The target is 2-polyprenyl-3-methyl-5-hydroxy-6-metoxy-1,4-benzoquinol methylase from Actinomycetes, in the sequence: MPYWNTNVARHPGILRAVPAGCATALDVGCGDGLLVRKLAEAVPDVTGIDKSPEMVAQARSLSGDTFVEGDFLSADLGLYDFVCSVATIHHLDFEAALARMRDLLHPGGVVVVVGLARDASVTDWAATIAAAPVVRIVKTVRRARGPEGMPAMQPRMSYREVRTAAQRLLPGARYRRHVLRRYSLTWQKPA
The binder is a 64-residue minibinder, and its starting sequence is: SQTEKEMKEIRKLMAKEQAAVSKAIEKLEKIGGPKGKAMVKFLKLYQKESPKIVKEILEEMKEE

Structure prediction before any mutation:
Amino acid sequence: MPYWNTNVARHPGILRAVPAGCATALDVGCGDGLLVRKLAEAVPDVTGIDKSPEMVAQARSLSGDTFVEGDFLSADLGLYDFVCSVATIHHLDFEAALARMRDLLHPGGVVVVVGLARDASVTDWAATIAAAPVVRIVKTVRRARGPEGMPAMQPRMSYREVRTAAQRLLPGARYRRHVLRRYSLTWQKPA
Amino acid sequence: SQTEKEMKEIRKLMAKEQAAVSKAIEKLEKIGGPKGKAMVKFLKLYQKESPKIVKEILEEMKEE
Repeated sequence: MPYWNTNVARHPGILRAVPAGCATALDVGCGDGLLVRKLAEAVPDVTGIDKSPEMVAQARSLSGDTFVEGDFLSADLGLYDFVCSVATIHHLDFEAALARMRDLLHPGGVVVVVGLARDASVTDWAATIAAAPVVRIVKTVRRARGPEGMPAMQPRMSYREVRTAAQRLLPGARYRRHVLRRYSLTWQKPA
Repeated sequence: SQTEKEMKEIRKLMAKEQAAVSKAIEKLEKIGGPKGKAMVKFLKLYQKESPKIVKEILEEMKEE
């Protein structure tokens, strides 16, 4: 049975960002490899990295794609045409992680990051509070069943802090806010 | 398509919610008092923010 959650909801946007003729892709914080398997339908060489031995073992059991167990900031990785990460970067030093994702791209490559931000302003909190009834209506109409618990780790960076750091590290990146304290960054490295 | 049908239903239900909230605000403004004023402030904030959230969700659904 299909299901919906806030992380899986981001997969269509990520998949649409894969550049034409993409030969290599990296998923940072791949978990059990679901997004890796989706990417592998269009990209011939897909790698997932996750620090959890349990998640990597599960990912390897579900497909023959490449899975690396390790810390993204120190792991020995190649270069890629496409790098993506969902709900992972708030566990890492944001600037170090984003800079490394940039540096692992081939010229012309694309990075997509979907992260979590901290509510800091009145409007941030207002959006969070208003989202609950709206999400309930959406789930009812879509008859959606999301995975239960959300990760307990709270993001340390506000939306503004994320946007500011991202414009410095990835000049010209497209920044979007999403419901439930999410944002996305999309950036193409100059050729 | 199924997604377009869902989007229309979401818009319809949100419009009904907005109308209900407007009526609640009207009643609370007639009552007044500190608790009434606080509730009106919250409901007006909800009315301001919820369309932005709905717009974002509908845009995401179109990308599916």

The binder meets the target with two helices. The target's side of the site is mostly helical. Its centre is greasy, built from A126, A127, I129, A130, A131, P133, V134, I137, V138 and V141. Around that centre sit positive or polar residues: R10 and R16 on one side, R142 on another, and H178 beside V179 on a strand.

In the starting design, helix 1 of the binder lays I10, L13 and M14 along the target's I137, V138, V141 and V134, while E6 pairs with R142. Helix 2 brings F42, L45, Y46, I53, V54 and I57 to the greasy centre. Its glutamates face the rim: E56 hydrogen-bonds to H178, E60 pairs with R10, and E63 pairs with R16. E64, just past the helix, pairs with R142.

Every structure and every outcome here comes from a prediction model; no assay has measured any of this binding. Each mutant is compared with the parent sequence, meaning the best design so far. Try to answer each question before reading the result.

## Positions 53 and 56: I to M, E to Y

I'd welcome your opinion on whether I to M at position 53 together with E to Y at position 56, both on helix 2, pushes the predicted affinity of the binder up or down.

Result: Down, by a large margin, in the prediction. The parent sequence stays as it was. Before the edits, I53 sits among the target's A127, A130, A131, V134 and V179, and E56 hydrogen-bonds to H178. With both edits in place, the model no longer settles on a trustworthy bound pose, so there are no new contacts to read. One likely factor is that tyrosine is bulkier than glutamate and lacks its negative charge, but the edits come together and neither can be blamed alone.

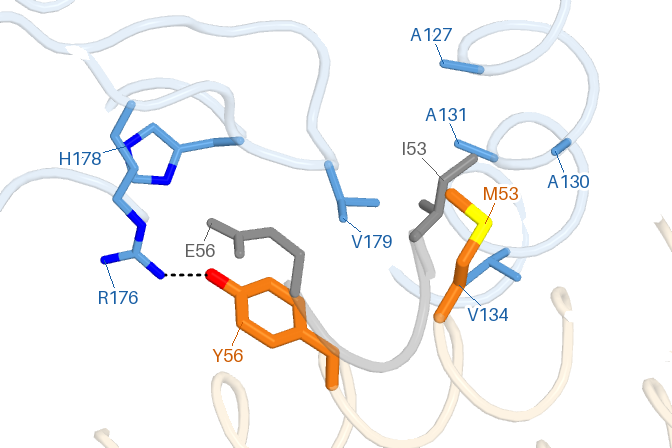
I to M at position 53 and E to Y at position 56, with the old side chains in gray, the new ones in orange and target residues including A130, V134, H178 and V179 in blue. Throughout, dashed lines are the polar contacts of just the one model drawn; only those that persist from model to model count as bonds in the text.

## Position 49: E to D

Does the mutant with E to D at position 49, on helix 2, represent an improvement in predicted binding to the target?

Result: No, a large predicted regression, and the edit is not carried forward. In the parent, E49 rests against the target's A126. The mutant gives no reliable pose, so what D49 would touch is unknown. Aspartate keeps the negative charge but is shorter, and it may reach the target less well. Still, losing one small contact hardly seems enough to account for so large a drop.

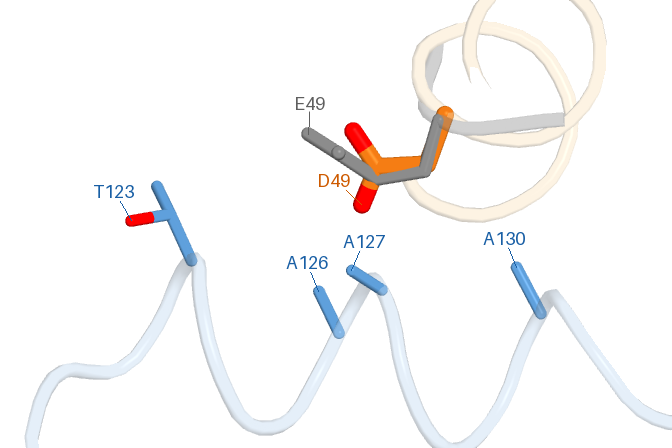
E to D at position 49, laid onto the parent's pose, near target residues T123, A126, A127 and A130.

## Position 10: I to L

Is I to L at position 10, on helix 1, tolerated without loss of predicted affinity?

Result: No, much of the predicted affinity is lost, and the parent sequence is kept. I10 packs against the target's V138 and V141. With leucine there, the model cannot place the binder with confidence. Leucine is as greasy as isoleucine and the same size, differing only in where it branches. The contacts do not explain why that matters so much; the position may simply be sensitive to side-chain shape.

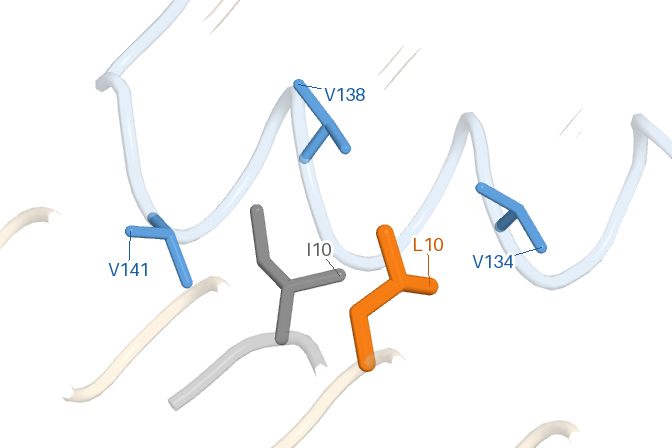
I to L at position 10, near target residues V134, V138 and V141.

## Position 50: S to Q

Comment on whether S to Q at position 50, on helix 2, favours or disfavours predicted binding to the target.

Result: It favours binding, and by a large margin in the prediction. Q50 joins the parent sequence from here on. S50 makes only slight contact with the target's A130 and V134. Q50 packs against both, and its side chain hydrogen-bonds to the backbone of A130. Nearby, I10 gains I137, F42 gains A126 and Y46 gains I129, while L45 gives up A126. A plausible reason is that glutamine is longer than serine and still polar at its end, so it can cover greasy surface and hydrogen-bond as well.

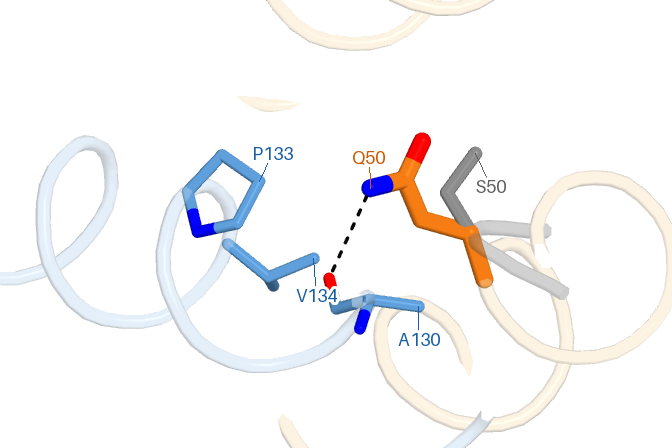
S to Q at position 50, near target residues A130, P133 and V134.

## Position 10: I to Q

Before I put I to Q at position 10 on the order sheet, tell me: does it hurt predicted binding to the target?

Result: Yes, predicted binding suffers badly, and the edit is dropped. In the parent, I10 now touches the target's I137, V138 and V141, all greasy. The glutamine mutant yields no dependable pose. A polar side chain probably suits that surface poorly, but polarity cannot be the whole story at this position, since greasy leucine fares very badly there too.

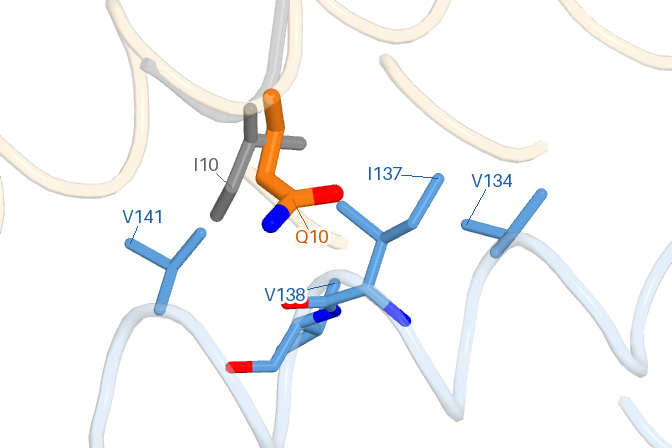
I to Q at position 10, laid onto the parent's pose, near target residues V134, I137, V138 and V141.

## Positions 56 and 63: E to F, E to I

I'd welcome your opinion on whether E to F at position 56 together with E to I at position 63, both on helix 2, pushes the predicted affinity up or down.

Result: Down, and far down, in the prediction. The parent sequence is unchanged. E56 is a busy residue in the parent: it pairs with the target's R10, and its side chain hydrogen-bonds to H178 and to the backbone of V179. E63 pairs with R16 and touches P12. The mutant has no pose the model trusts. Neither phenylalanine nor isoleucine carries a charge to offer those arginines, which probably contributes, though the two edits cannot be separated.

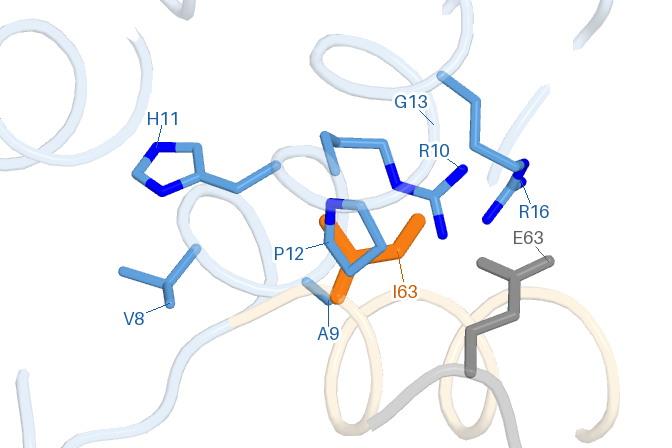
E to I at position 63, laid onto the parent's pose, near target residues including R10, P12 and R16.

## Positions 49 and 60: E to Q, E to M

Does the mutant with E to Q at position 49 and E to M at position 60, both on helix 2, represent an improvement in predicted binding to the target?

Result: Yes, a plain predicted improvement, and both edits enter the parent sequence. E49 touches the target's T123 and A127; Q49 keeps only A127. E60 holds a salt bridge with R10. M60 gives that up and packs instead on W4, A9 and R10, and the neighbouring I57 also reaches W4. Methionine's long, greasy side chain plausibly suits the aromatic W4 better than a charged one does. This mutant alone cannot say which edit brings the gain.

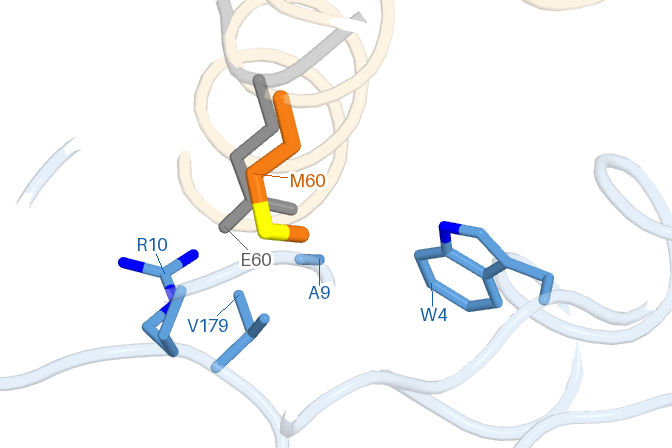
E to M at position 60, near target residues W4, A9, R10 and V179.

## Position 53: I to Q

Is I to Q at position 53, on helix 2, tolerated without loss of predicted affinity?

Result: No, there is a plain predicted loss, and I53 stays in the parent sequence. I53 packs on the target's A130, A131, V134 and V179; Q53 keeps all of these but V134. Elsewhere L45 gains V122, I57 gains V134, and M60 trades R10 for T6. The likely reason for the loss is that a polar side chain is a weaker match for this greasy pocket, even with most of its contacts still in place.

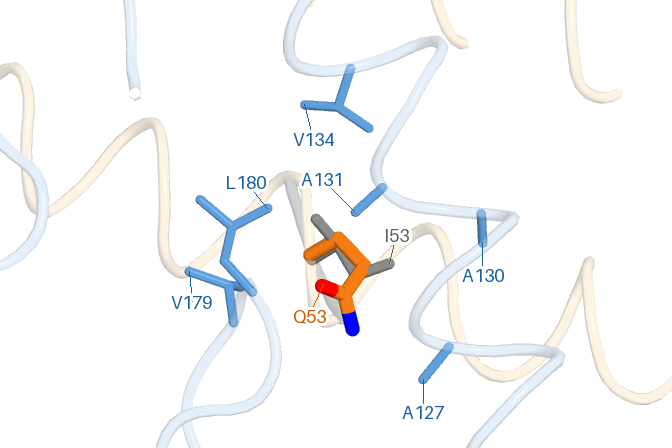
I to Q at position 53, near target residues including A130, A131, V134 and V179.

## Position 24: A to L

Comment on whether A to L at position 24, on helix 1, favours or disfavours predicted binding to the target.

Result: It does neither; the prediction is about the same, and the parent sequence keeps its alanine. Neither A24 nor L24 makes any lasting contact with the target. A larger greasy side chain has nothing there to pack against on the target, which fits the flat outcome.

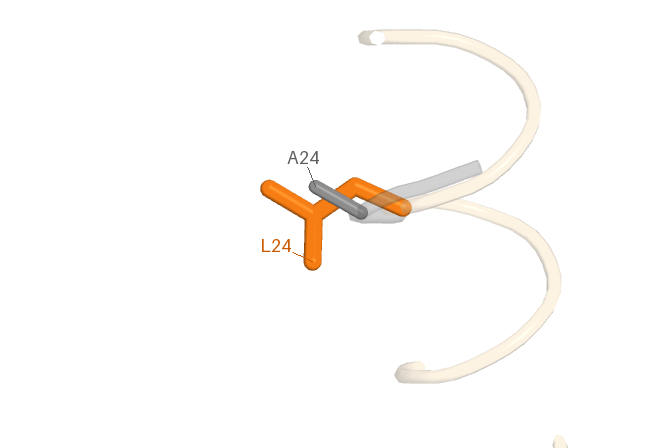
A to L at position 24, where no target residue is close enough to be drawn.

## Position 26: E to D

Before I put E to D at position 26 on the order sheet, tell me: does it hurt predicted binding to the target?

Result: No, it's essentially neutral in the prediction, and the edit is not taken up. Position 26 is also on helix 1 and, like position 24, has no steady contact with the target before or after. The edit keeps the negative charge and shortens the side chain slightly, a small change in a place the target does not touch.

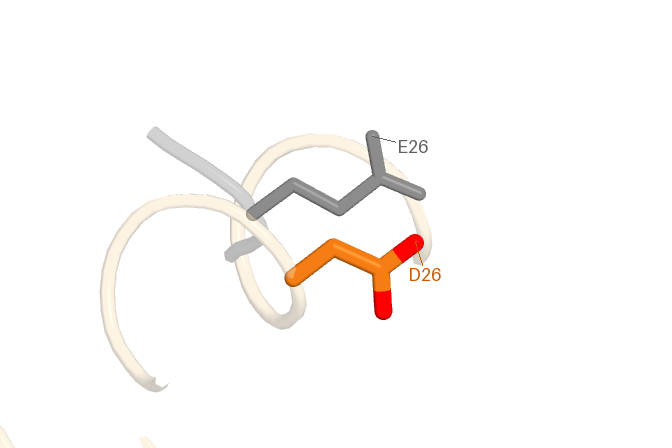
E to D at position 26, where no target residue is close enough to be drawn.

## Positions 53 and 60: I to V, M to E

I'd welcome your opinion on whether I to V at position 53 together with M to E at position 60 pushes the predicted affinity up or down.

Result: Down, by a large margin, in the prediction. Both positions stay as they are in the parent sequence. V53 still packs on the target's A131, V134 and V179 but loses A130. E60 regains the salt bridge with R10 and keeps A9, but loses W4. On helix 1, E17 also lets go of P133. Valine is smaller than isoleucine and so fills less space, which may be part of the cause; the share owed to each edit is unknown.

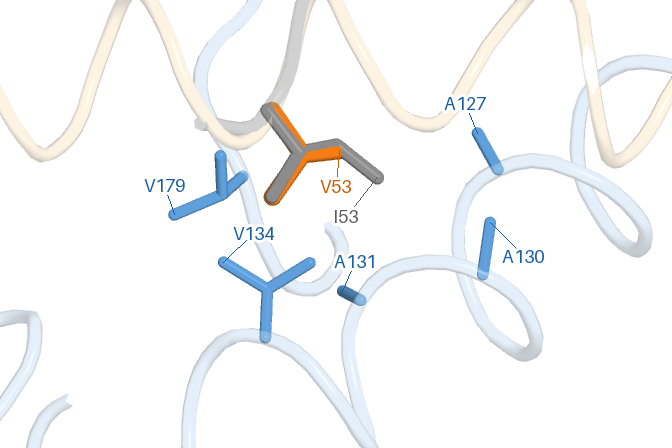
I to V at position 53, near target residues A127, A130, A131, V134 and V179.

## Position 17: E to D

Does the mutant with E to D at position 17, on helix 1, represent an improvement in predicted binding to the target?

Result: No; predicted binding is neither better nor worse, and the parent sequence stands. E17 packs on the target's P133, while the shorter D17 only grazes it. L45 picks up V122, I53 picks up A127 and I57 picks up V134, while M60 loses R10. The weakened P133 contact appears to matter little, or else the small gains elsewhere offset it.

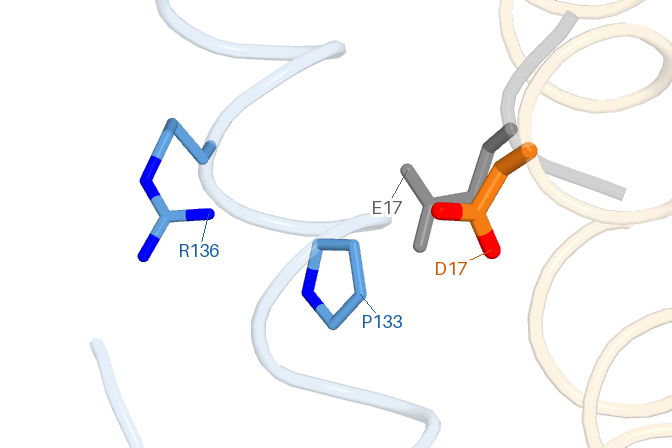
E to D at position 17, near target residues P133 and R136.

## Position 17: E to Q

Is E to Q at position 17 tolerated without loss of predicted affinity?

Result: Yes, tolerated, with predicted affinity about unchanged; the edit is not carried forward. Q17 is nearly the size of glutamate but has no charge, and its touch on the target's P133 also becomes slight. Proline is uncharged, so a negative charge probably has little to gain there. Taken with the aspartate mutant, this suggests that neither the charge nor the full contact at position 17 counts for much.

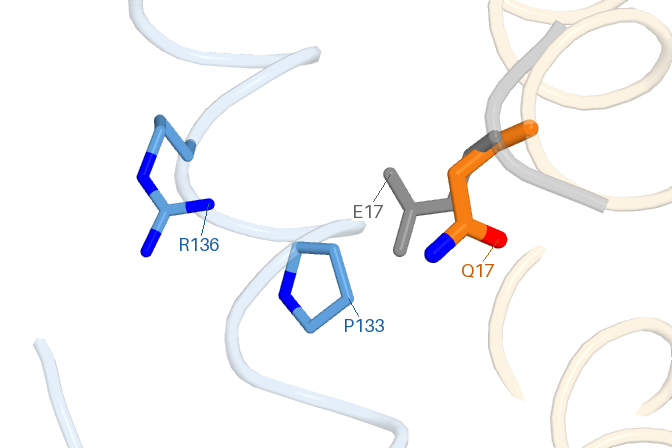
E to Q at position 17, near target residues P133 and R136.

## Position 49: Q to E

Comment on whether Q to E at position 49, which restores the original glutamate, favours or disfavours predicted binding to the target.

Result: It does neither; the prediction is about the same, and Q49 remains in the parent sequence. E49 touches the target's T123 and A127, where Q49 touches only A127. L45 gains V122, I53 gains A127, and M60 loses R10. This mutant helps to untangle an earlier pair. With M60 kept, glutamate and glutamine do equally well at position 49, so the earlier gain most likely comes from M60.

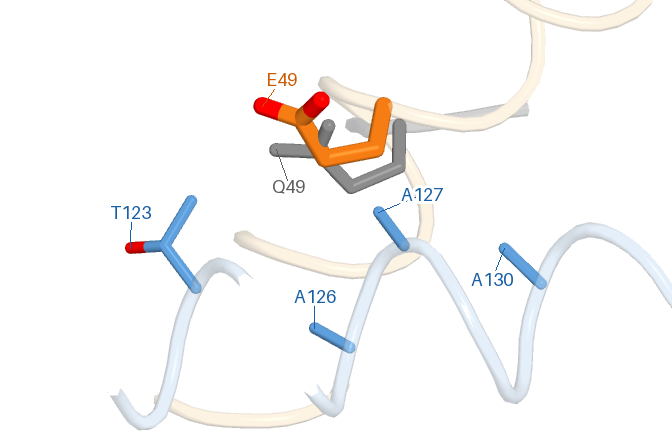
Q to E at position 49, near target residues T123, A126, A127 and A130.

## Position 28: L to A

Before I put L to A at position 28, on helix 1, on the order sheet, tell me: does it hurt predicted binding to the target?

Result: No, it actually helps, with a plain predicted improvement, and A28 joins the parent sequence. Neither L28 nor A28 has a steady contact with the target, and the one change at the interface is a loss: I10 no longer packs on I137. The contacts do not explain this gain. Any benefit may come from within the binder itself, but nothing here shows that.

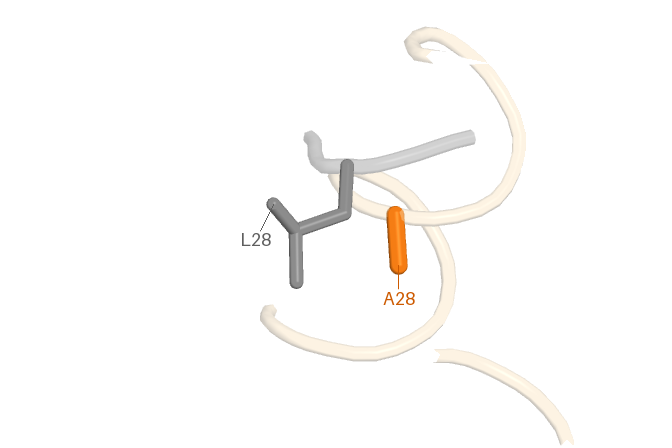
L to A at position 28, where no target residue is close enough to be drawn.

## The best design and what this target wants

The last parent sequence is the best design overall, predicted to bind far better than the start. It carries L to A at position 28, E to Q at position 49, S to Q at position 50 and E to M at position 60: SQTEKEMKEIRKLMAKEQAAVSKAIEKAEKIGGPKGKAMVKFLKLYQKQQPKIVKEILEMMKEE

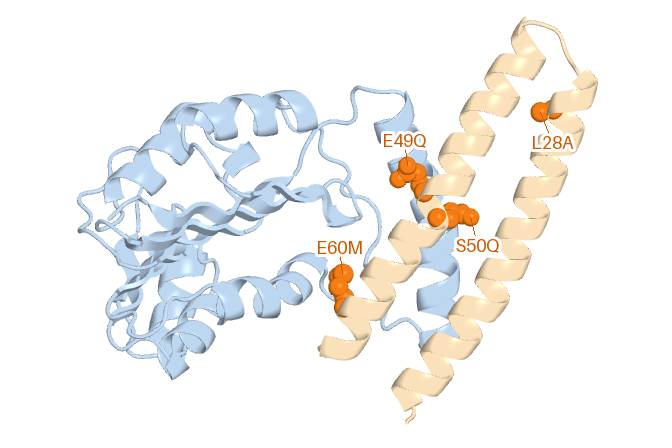
The whole final complex, with the target in pale blue, the binder in pale orange and the side chains that differ from the start as orange spheres.

The predictions favor a greasy core with polar or charged contacts at its edges. Position 10 wants isoleucine against the target's V138 and V141: both leucine and glutamine there cost a great deal. Position 53 also favors isoleucine, facing A130, A131, V134 and V179. Glutamine alone is worse there, while methionine and valine fail only in company with other edits, so the case against those two is weaker.

Position 50 wants a side chain long enough to pack on A130 and V134 and polar enough to hydrogen-bond to the backbone of A130. Glutamine does both, with a large predicted gain over serine. Position 60 favors methionine, which reaches W4, over a glutamate that pairs with R10.

At the rim, glutamates at positions 56 and 63 look worth keeping for R10, H178 and R16. Tyrosine or phenylalanine at 56 and isoleucine at 63 all appear in mutants that do far worse, but always in pairs, so this advice is tentative. E6 and E64 pair with R142 in the final model, and L13, M14, F42, Y46 and V54 add greasy contacts; none of these was varied.

Other positions are more forgiving. Position 49 accepts glutamate or glutamine, though aspartate did far worse in the starting design. Position 17 accepts glutamate, aspartate or glutamine, and edits at 24 and 26, away from the target, change little. Position 28 is the caution: it too lies away from the target, yet alanine there improves the prediction. Contacts are a useful guide to this interface, but they do not account for everything.